User: The target is an Arm DNA-binding domain-containing protein from Tannerellaceae, and the binder is a nanobody. Residues are numbered straight along each chain.
Target sequence: MKSTFSVIFYLKRQVVKKDGTVSVMGRITVDGSQTQFSCKLTVDPKLWDTKGGRVTGKSTAALEANRLLVDAHTHQQALSGNHGA
Starting nanobody sequence: EVQLVESGGGLVQPGGSLRLSCAASGRTSSLFSMAWFRQAPGQEREFVAGIILSVGRTLYADSVRGRFTNSRDNSKNTLYLQMNSLRAEDTAVYYCAAAKEFNVTTVYSAEGYDYWGQGTLVTVSS

Predicted structure:
């Protein structure tokens, strides 16, 4: 394998919104170079699984948020595959 | 910067159907989601149906699931609400709303939405 690619999801805990929620960020690493992007998603930090990089719980909103994170990962992987393949 | 204009409200008999439209204009590329809310007199705005614009995935309040269908025309930035099997309890002012982000805590609440239309009245009466 000649190229490496990863995406992780994390909270931008430095900036807490008025309602107490925090923005979810993605970090892309391609061959050691990193960039960040907004997932356009905000969450109560109490509902965030830091190790898993996902929203906890079984509510419809939580399940949809996690589907959005999977979509973001797949999108970034496709962009990287066109670059690294 | 984003304007939302609802149309299609009116008077309809119980069991009838009505289709609402919400035309979005302005900086619509900044939008992540759109939704319909409704407000009956003396009540707070209630989430009805929503759509995540990037993937077209729809969300419904339990009270309307199976009767209402949310859809959109991507080429025109227009959100539709097809309302079937209408009941007197569906009588309300219906509002179109839009958000720049998906907020897990407030996606079903008015606080989660950045832009609002002026509303269209739906009356279900025999």
């Amino acid at each position: 394998m000649k190229s490496t690619f990863s995406v992780i999801f994390y909270l931008k805990r430095q900036v807490v919104k008025k309602d107490g929620t925090v923005s979810v960020m993605g970090r892309i690493t391609v061959d050691g170079s990193q960039t960040q992007f907004s997932c356009k998603l905000t969450v109560d930090p109490k509902l965030w699984d830091t190790k898993g990089g996902r929203v906890t719980g079984k509510s419809t909103a939580a399940l949809e948020a996690n589907r959005l994170l999977v979509d973001a990962h797949t999108h970034q992987q496709a962009l990287s595959g066109n670059h690294g393949a | 910067e984003v304007q939302l204009v609802e149309s299609g409200g009116g008077l309809v008999q119980p069991g009838g159907s009505l289709r609402l439209s919400c035309a979005a204009s302005g900086r619509t590329s900044s939008l992540f989601s759109m939704a319909w809310f409704r407000q009956a007199p003396g009540q707070e705005r209630e989430f009805v149906a929503g759509i995540i614009l990037s993937v077209g995935r729809t969300l419904y309040a339990d009270s309307v699931r199976g009767r209402f269908t949310n859809s959109r025309d991507n080429s025109k930035n227009t959100l539709y609400l097809q309302m079937n099997s209408l009941r007197a309890e569906d009588t309300a002012v219906y509002y179109c709303a839009a958000a720049k982000e998906f907020n897990v805590t407030t996606v079903y609440s008015a606080e989660g939405y950045d832009y609002w239309g002026q509303g269209t009245l739906v009356t279900v009466s025999s």
How does the starting design sit on the target, and how is each change judged?

Expert: Its modelled interface is led by CDR3, with help from CDR1 and CDR2. At the centre, binder F102 lies against target L41, E64, A65 and L68, while its backbone hydrogen-bonds with the backbone of K40 and T42. Next to it, binder V104 makes a backbone hydrogen bond with T42 and rests on V43 and A61. Binder N103 hydrogen-bonds to D19 and T42, E101 forms a salt bridge with K17, and Y108 covers T60 and A61. From CDR1, F32 sits against K40 and L68. From CDR2, I52 meets E64 and L68, and R57 forms salt bridges with E64 and D71 despite having target R67, a like charge, nearby. All structures and outcomes here are computed from interface models and scores; none is measured in an experiment. Each candidate is compared with the template, the best design so far.

User: Start with CDR1. What does F32L do, where the phenylalanine touches target K40 and L68?

Expert: It is expected to hurt, by a wide margin. The model finds no dependable pose for the candidate, so leucine's contacts can't be read. Leucine is still hydrophobic but has no aromatic ring, which suggests that the flat ring matters beside K40 and L68. The template stays as it is.

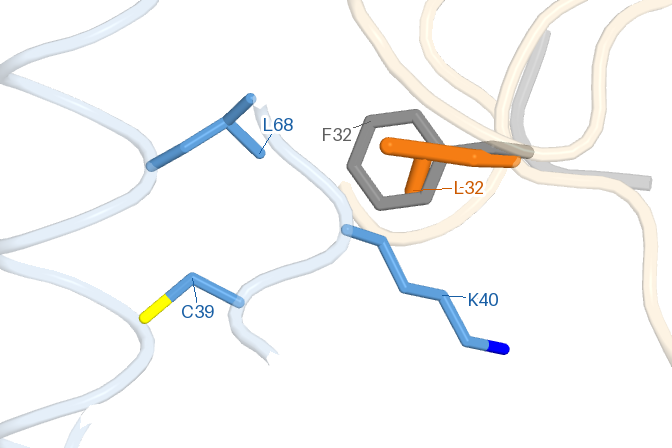
Close-up of F32L with target residues C39, K40 and L68, showing the old side chain in gray, the new one in orange and the target in blue. Throughout, dashed lines are the polar contacts of just the one model drawn; the text goes by what most predictions agree on, which may be fewer bonds.

User: Now two changes together: I52K in CDR2 and F102L in CDR3. Both original residues touch L68.

Expert: Predicted affinity decreases sharply. Again no trustworthy placement emerges, so neither new side chain has contacts to compare. The pair puts a charge where I52 was greasy and removes the ring of F102, and either could plausibly weaken the contact around L68. The candidate can't say which matters more, and the template is kept.

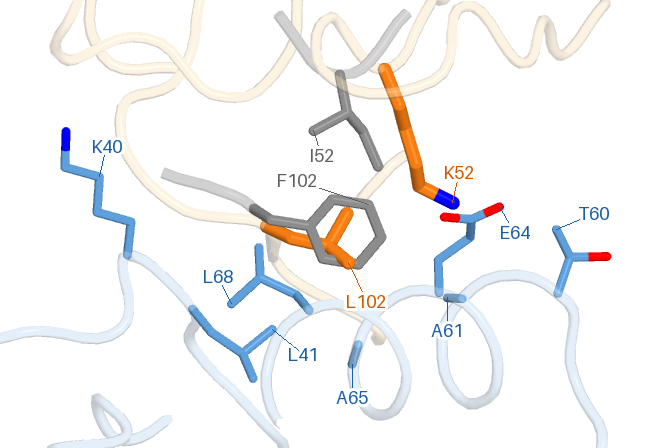
Close-up of F102L and I52K with target residues K40, L41, T60, A61, E64, A65 and L68.

User: Next is V104M, in the middle of CDR3. Valine there rests on target V43 and A61.

Expert: The candidate is superior by the score, and M104 joins the template. The backbone hydrogen bond with T42 remains, and the side chain now reaches target L47, V55 and A62 as well as V43 and A61. A likely reason is that the longer, flexible methionine fills more of this hydrophobic pocket. Nearby, binder V55 gains contact with D71, and binder T105 with T21.

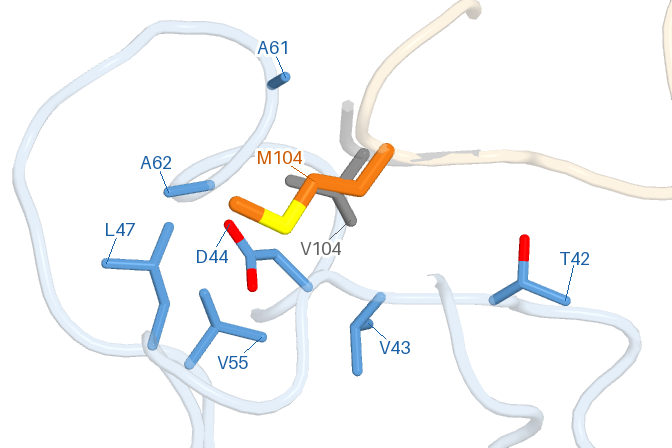
Close-up of V104M with target residues T42, V43, D44, L47, V55, A61 and A62.

User: That brings in the binder's own V55, in CDR2, which now lies against target D71. What about V55T?

Expert: Predicted binding is reduced, though not drastically, so V55 stays. Threonine is similar in size and still touches D71, and binder T105 even gains a hydrogen bond to D19. Against that, Y108 loses its contact with A61. These contacts don't clearly explain the result.

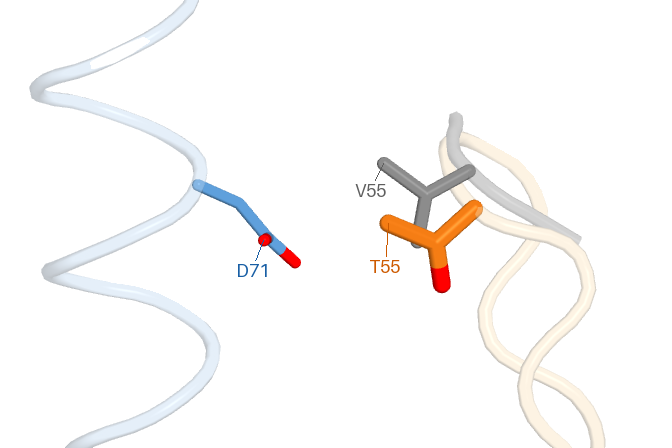
Close-up of V55T with target residue D71.

User: Try R57E in CDR2 with N103T in CDR3. The arginine bridges to E64 and D71, and the asparagine hydrogen-bonds to D19 and T42.

Expert: This candidate is far inferior by the score, and no reliable pose comes out of the model. Glutamate would bring negative charge towards the acidic E64 and D71, so repulsion is a reasonable suspicion. N103T changes at the same time, however, so the loss can't be pinned on R57E alone. Both original residues are retained.

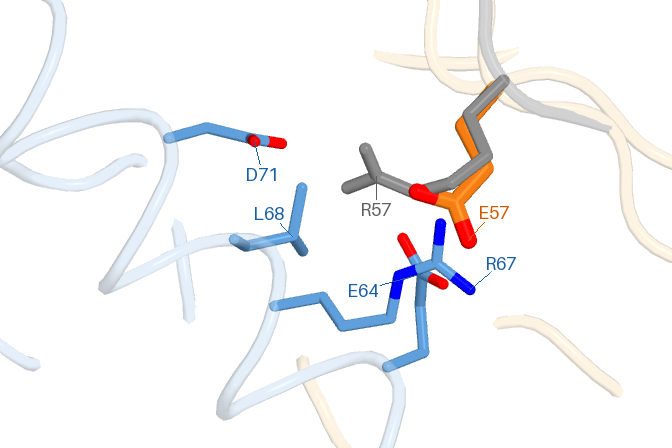
Close-up of R57E, with the variant laid onto the earlier design's pose, beside target residues E64, R67, L68 and D71.

User: What of K100R with V107S? Both sit in CDR3 at the edge of the interface, K100 just within reach of target K40 and V107 of A61.

Expert: Predicted affinity increases, and both changes enter the template. The direct contacts offer little explanation: R100 is as marginal as the lysine was, and S107 has no lasting contact. Elsewhere, N103 gains a hydrogen bond to T21, while F102 loses A65 and T105 loses T21. The benefit belongs to the pair, and its source is unclear.

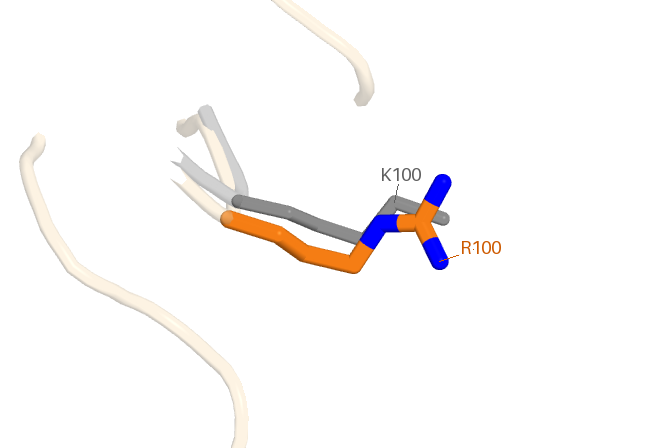
Close-up of K100R, where no target residue is close enough to be drawn.

User: Continue with L59R in CDR2 and R100P in CDR3. L59 touches E64, and R100 remains at the fringe near K40.

Expert: The pair is expected to help, so R59 and P100 are carried forward. Yet the visible contacts shrink: R59 doesn't hold on to E64, P100 is still peripheral, and F102 no longer touches L41. The gain therefore isn't explained by added contacts, and the two changes can't be separated.

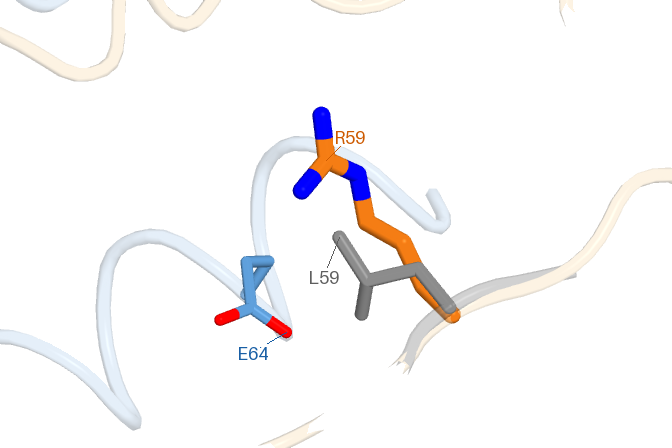
Close-up of L59R with target residue E64.

User: Then back to the hydrophobic patch, with I52H and F102Y together. In the current template I52 rests on L68, and F102 on E64 and L68.

Expert: Predicted binding is strongly reduced, even though the new residues make contacts. H52 hydrogen-bonds to E64 and keeps L68; Y102 keeps its backbone bonds with K40 and T42 and regains L41. The losses are N103's hydrogen bond to T21 and Y108's contact with A61. Placing more polar groups in a greasy area may cost more than the new contacts repay, but the changes aren't separable. I52 and F102 stay.

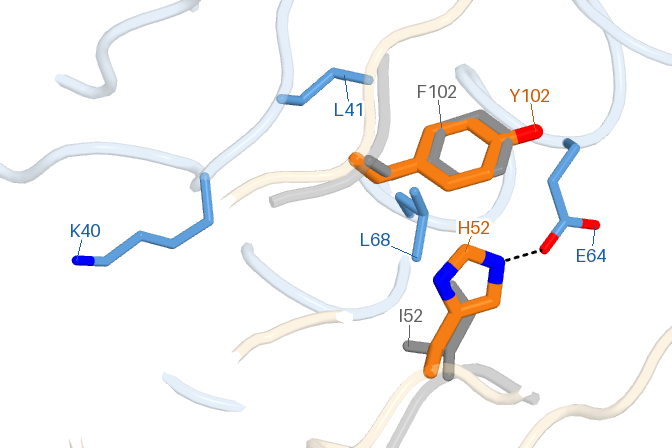
Close-up of F102Y and I52H with target residues K40, L41, E64 and L68.

User: Consider R57D with N103R. The template has R57 bridging E64 and D71, and N103 hydrogen-bonding to D19, T21 and T42.

Expert: The candidate is much inferior by the score. D57 pairs with target R67 instead, but it gives up both acidic partners and now has D71 as a like-charged neighbour. R103 loses all three hydrogen bonds and only grazes T42. The whole pose shifts, R59 picks up E64, and Y108 loses A61. One new salt bridge apparently doesn't make up for these losses, though the share of each change is unknown. The template is unchanged.

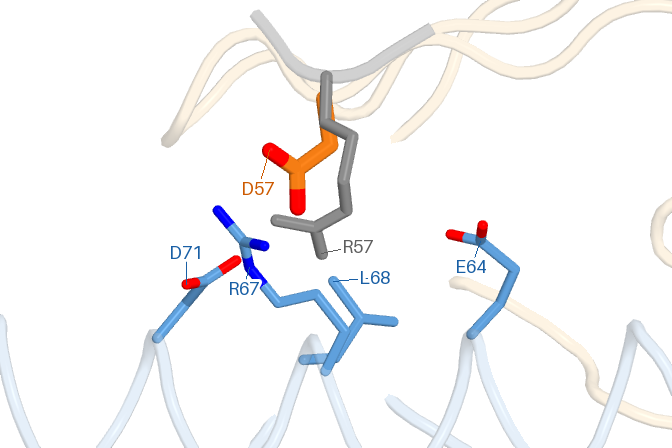
Close-up of R57D with target residues E64, R67, L68 and D71.

User: What happens with T105P alone? In the template, this CDR3 threonine is only lightly in touch with D19 and T21.

Expert: It is expected to hurt badly, despite those slight contacts. The model gives no pose worth reading. Proline restricts the backbone, so it may disturb the shape of CDR3, which carries most of the interface. T105 is kept.

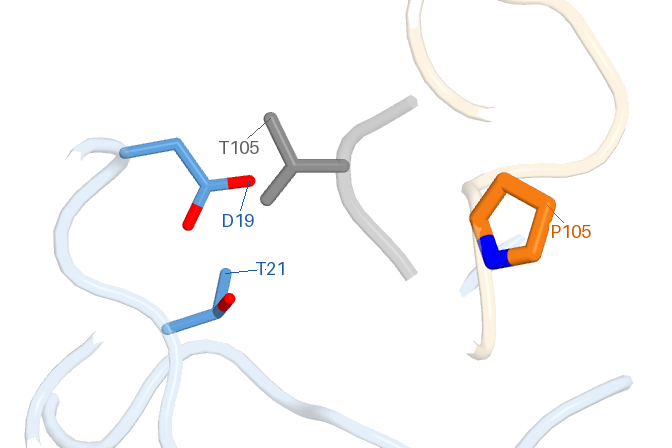
Close-up of T105P, with the variant laid onto the earlier design's pose, beside target residues D19 and T21.

User: And I52V, a small trim in CDR2 where isoleucine meets L68?

Expert: Predicted affinity decreases, plainly but not massively. V52 still touches L68, and no other contact is reported to change. Valine is one carbon smaller, so it probably fills the space beside L68 less well. Isoleucine stays in the template.

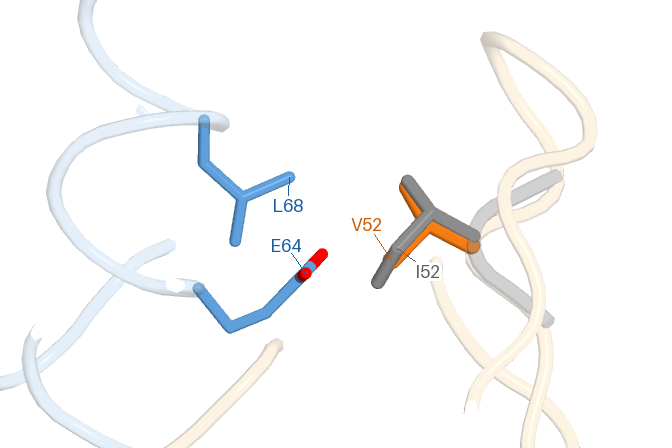
Close-up of I52V with target residues E64 and L68.

User: Take R57L and M104F together. One replaces the arginine facing E64 and D71; the other puts a ring in the pocket formed by V43, L47, V55, A61 and A62.

Expert: Predicted binding is far weaker, with no dependable pose to inspect. Leucine can't form the salt bridges that R57 makes, which is one plausible cause. The pocket change comes along with it, so this candidate doesn't divide the blame. R57 and M104 both remain.

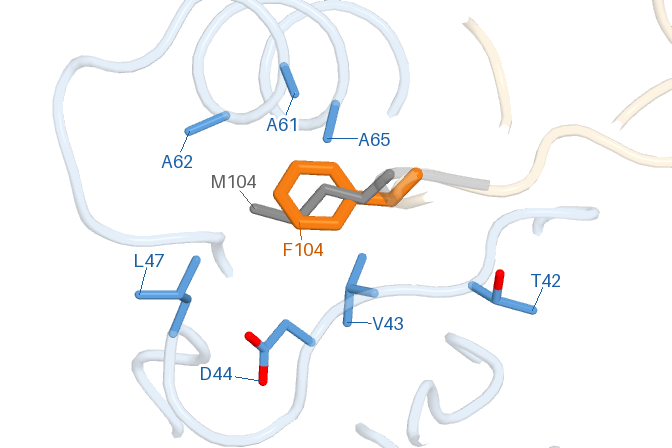
Close-up of M104F with target residues T42, V43, D44, L47, A61, A62 and A65.

User: Now I52V again, this time with N103I, which replaces the asparagine bonded to D19, T21 and T42.

Expert: This is inferior by a large margin, and the modelled pose can't be relied on. I52V alone costs less, which suggests that N103I adds harm, either by itself or in combination. Isoleucine's side chain can't hydrogen-bond, a poor match for the polar surroundings of N103. The template keeps both original residues.

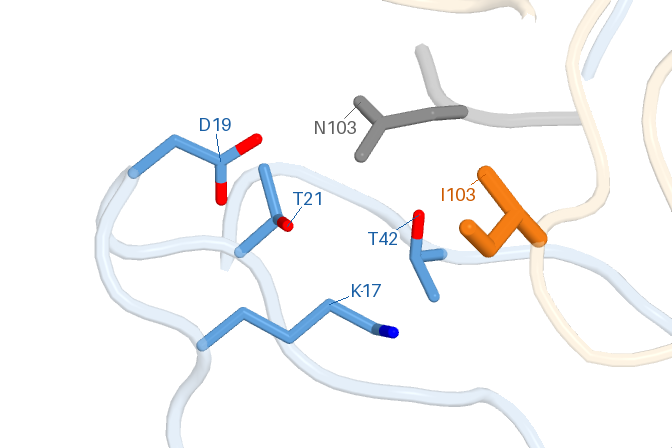
Close-up of N103I, with the variant laid onto the earlier design's pose, beside target residues K17, D19, T21 and T42.

User: How about P100Y with E101Q? P100 is at the margin near K40, while E101 bridges to K17 and lies against K40.

Expert: Predicted binding is reduced, to a moderate degree, and the template stands. Q101 still touches K40 but, being uncharged, loses the salt bridge with K17, a likely contributor. Y100 is no better engaged than proline. F102 regains L41, while N103 loses T21. With two changes, the exact cause stays open.

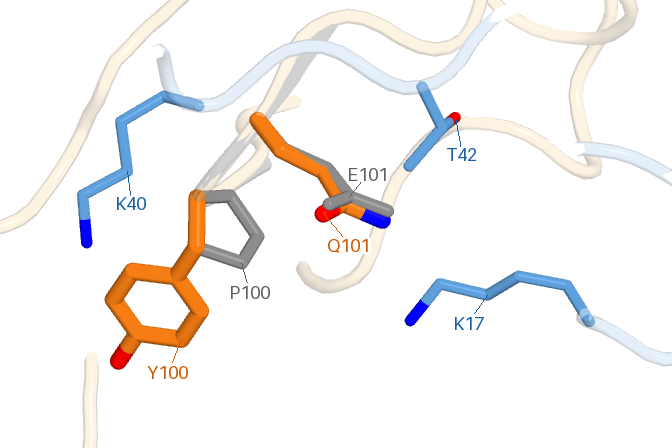
Close-up of E101Q and P100Y with target residues K17, K40 and T42.

User: F102P and N103G alter two neighbours at the heart of CDR3. What is the result?

Expert: The pair is expected to hurt severely, and the model yields no confident placement. Proline has no aromatic ring to set against E64 and L68, and glycine has no side chain to replace asparagine's polar one. Both losses are plausible causes, but they arrive together. F102 and N103 are retained.

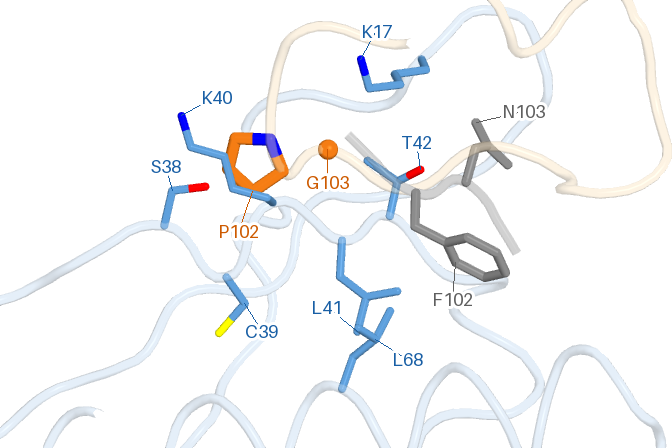
Close-up of F102P and N103G, with the variant laid onto the earlier design's pose, beside target residues K17, S38, C39, K40, L41, T42 and L68.

User: Next, N103D with S107A. N103 bonds to D19, T21 and T42; S107 has no lasting contact with the target.

Expert: The candidate is superior by the score, and D103 and A107 enter the template. D103 gains a salt bridge with K17 and keeps its hydrogen bonds to T21 and T42. It gives up the one to D19, now a like charge nearby, but T105 forms a hydrogen bond to D19 and touches T21. The new charge pairing with K17 probably helps. A107 still makes no steady contact, and its share is unknown.

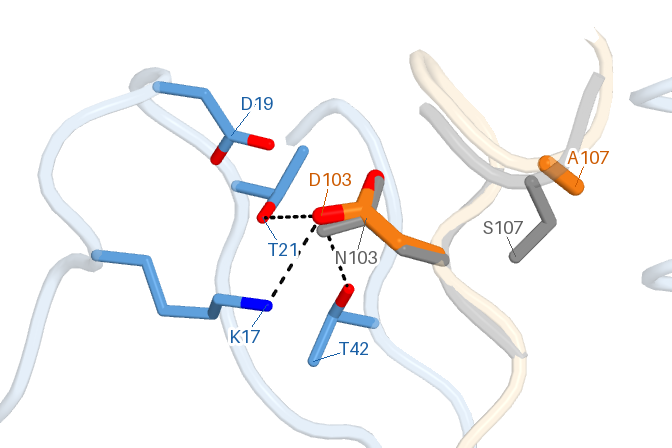
Close-up of N103D and S107A with target residues K17, D19, T21 and T42.

User: What if D103I and M104Y come together, changing the new aspartate and the methionine in the pocket?

Expert: Predicted affinity drops heavily, and no stable picture of the interface emerges. Isoleucine can't reproduce D103's salt bridge with K17 or its side-chain polarity, which may be part of the problem. M104Y also alters the pocket, so the effects remain tangled. D103 and M104 stay.

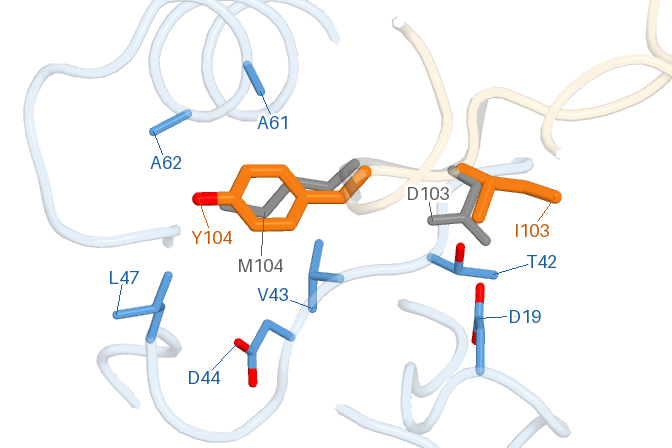
Close-up of M104Y and D103I with target residues D19, T42, V43, D44, L47, A61 and A62.

User: Then R57L with T106S. R57 bridges E64 and D71, and T106 is just close enough to brush D19.

Expert: It is greatly inferior by the score. This time the contacts are readable: L57 lies against E64 and R67, but both salt bridges are gone. R59 gains E64, and M104 loses L47. S106 is as peripheral as threonine was. The lost charge pairing is the likeliest reason, though T106S isn't tested separately. R57 and T106 are kept.

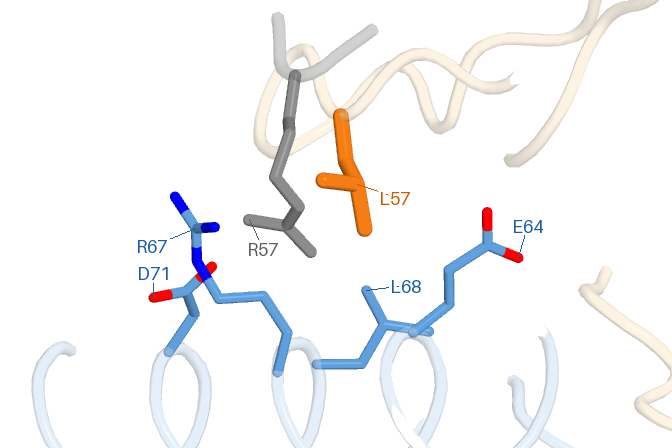
Close-up of R57L with target residues E64, R67, L68 and D71.

User: Finally, M104F by itself, against the template with D103?

Expert: Predicted binding is much reduced. F104 keeps the backbone hydrogen bond with T42 and all the pocket contacts, and adds D44. However, E101 loses its salt bridge with K17. The bulkier, stiffer ring may suit the pocket less well than flexible methionine, so touching more residues isn't enough. M104 remains.

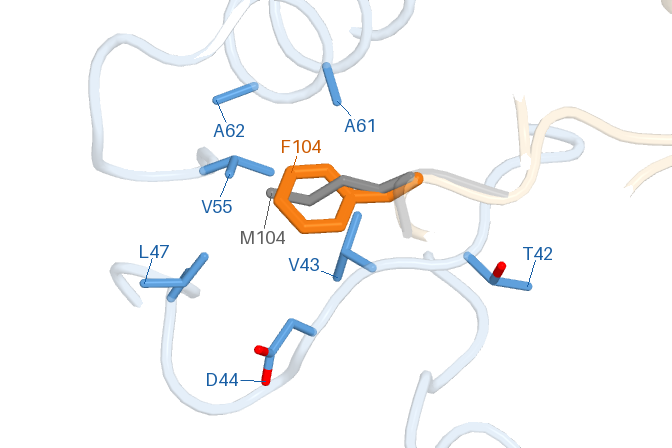
Close-up of M104F with target residues T42, V43, D44, L47, V55, A61 and A62.

User: Which design is best overall, and what does this target want from a binder?

Expert: The best is the candidate that introduced D103 and A107, on top of M104, R59 and P100. It is predicted to be far better than the starting design.
Best nanobody sequence: EVQLVESGGGLVQPGGSLRLSCAASGRTSSLFSMAWFRQAPGQEREFVAGIILSVGRTRYADSVRGRFTNSRDNSKNTLYLQMNSLRAEDTAVYYCAAAPEFDMTTAYSAEGYDYWGQGTLVTVSS

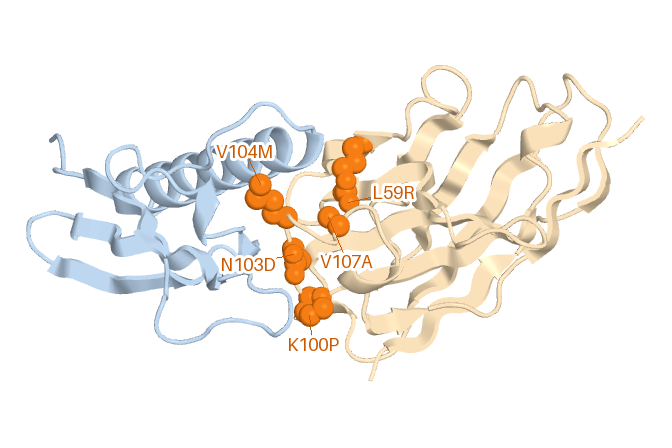
The whole final complex, with the target in pale blue, the binder in pale orange and the side chains that differ from the start as orange spheres.

The predictions favor a CDR3 that keeps its backbone hydrogen bonds with K40 and T42 and sends a flexible, medium-sized hydrophobic side chain into the pocket of V43, L47, V55, A61 and A62. At binder position 104, methionine beats valine, and phenylalanine alone is far worse; tyrosine also fails, but alongside D103I.

Around L68, they favor phenylalanine at 32 and 102 and isoleucine at 52. Leucine at 32 and valine at 52 each lose on their own. The evidence against leucine, tyrosine or proline at 102, and lysine or histidine at 52, comes only from paired changes.

Charge should match the target. Arginine at 57 suits E64 and D71; glutamate, aspartate and leucine there all do badly, though always with a second change. Glutamate at 101 and aspartate at 103 both pair with K17. Asparagine at 103 is workable, whereas threonine, arginine, isoleucine and glycine appear only in losing pairs.

Threonine at 105 is worth keeping and proline there is best avoided, while valine at 55 is modestly preferred over threonine. The edge positions 59, 100 and 107 tolerate change: arginine, proline and alanine are in the best design, but their separate contributions are unresolved. Above all, a new contact isn't a gain in itself if it costs a salt bridge or puts the wrong chemistry in a greasy pocket.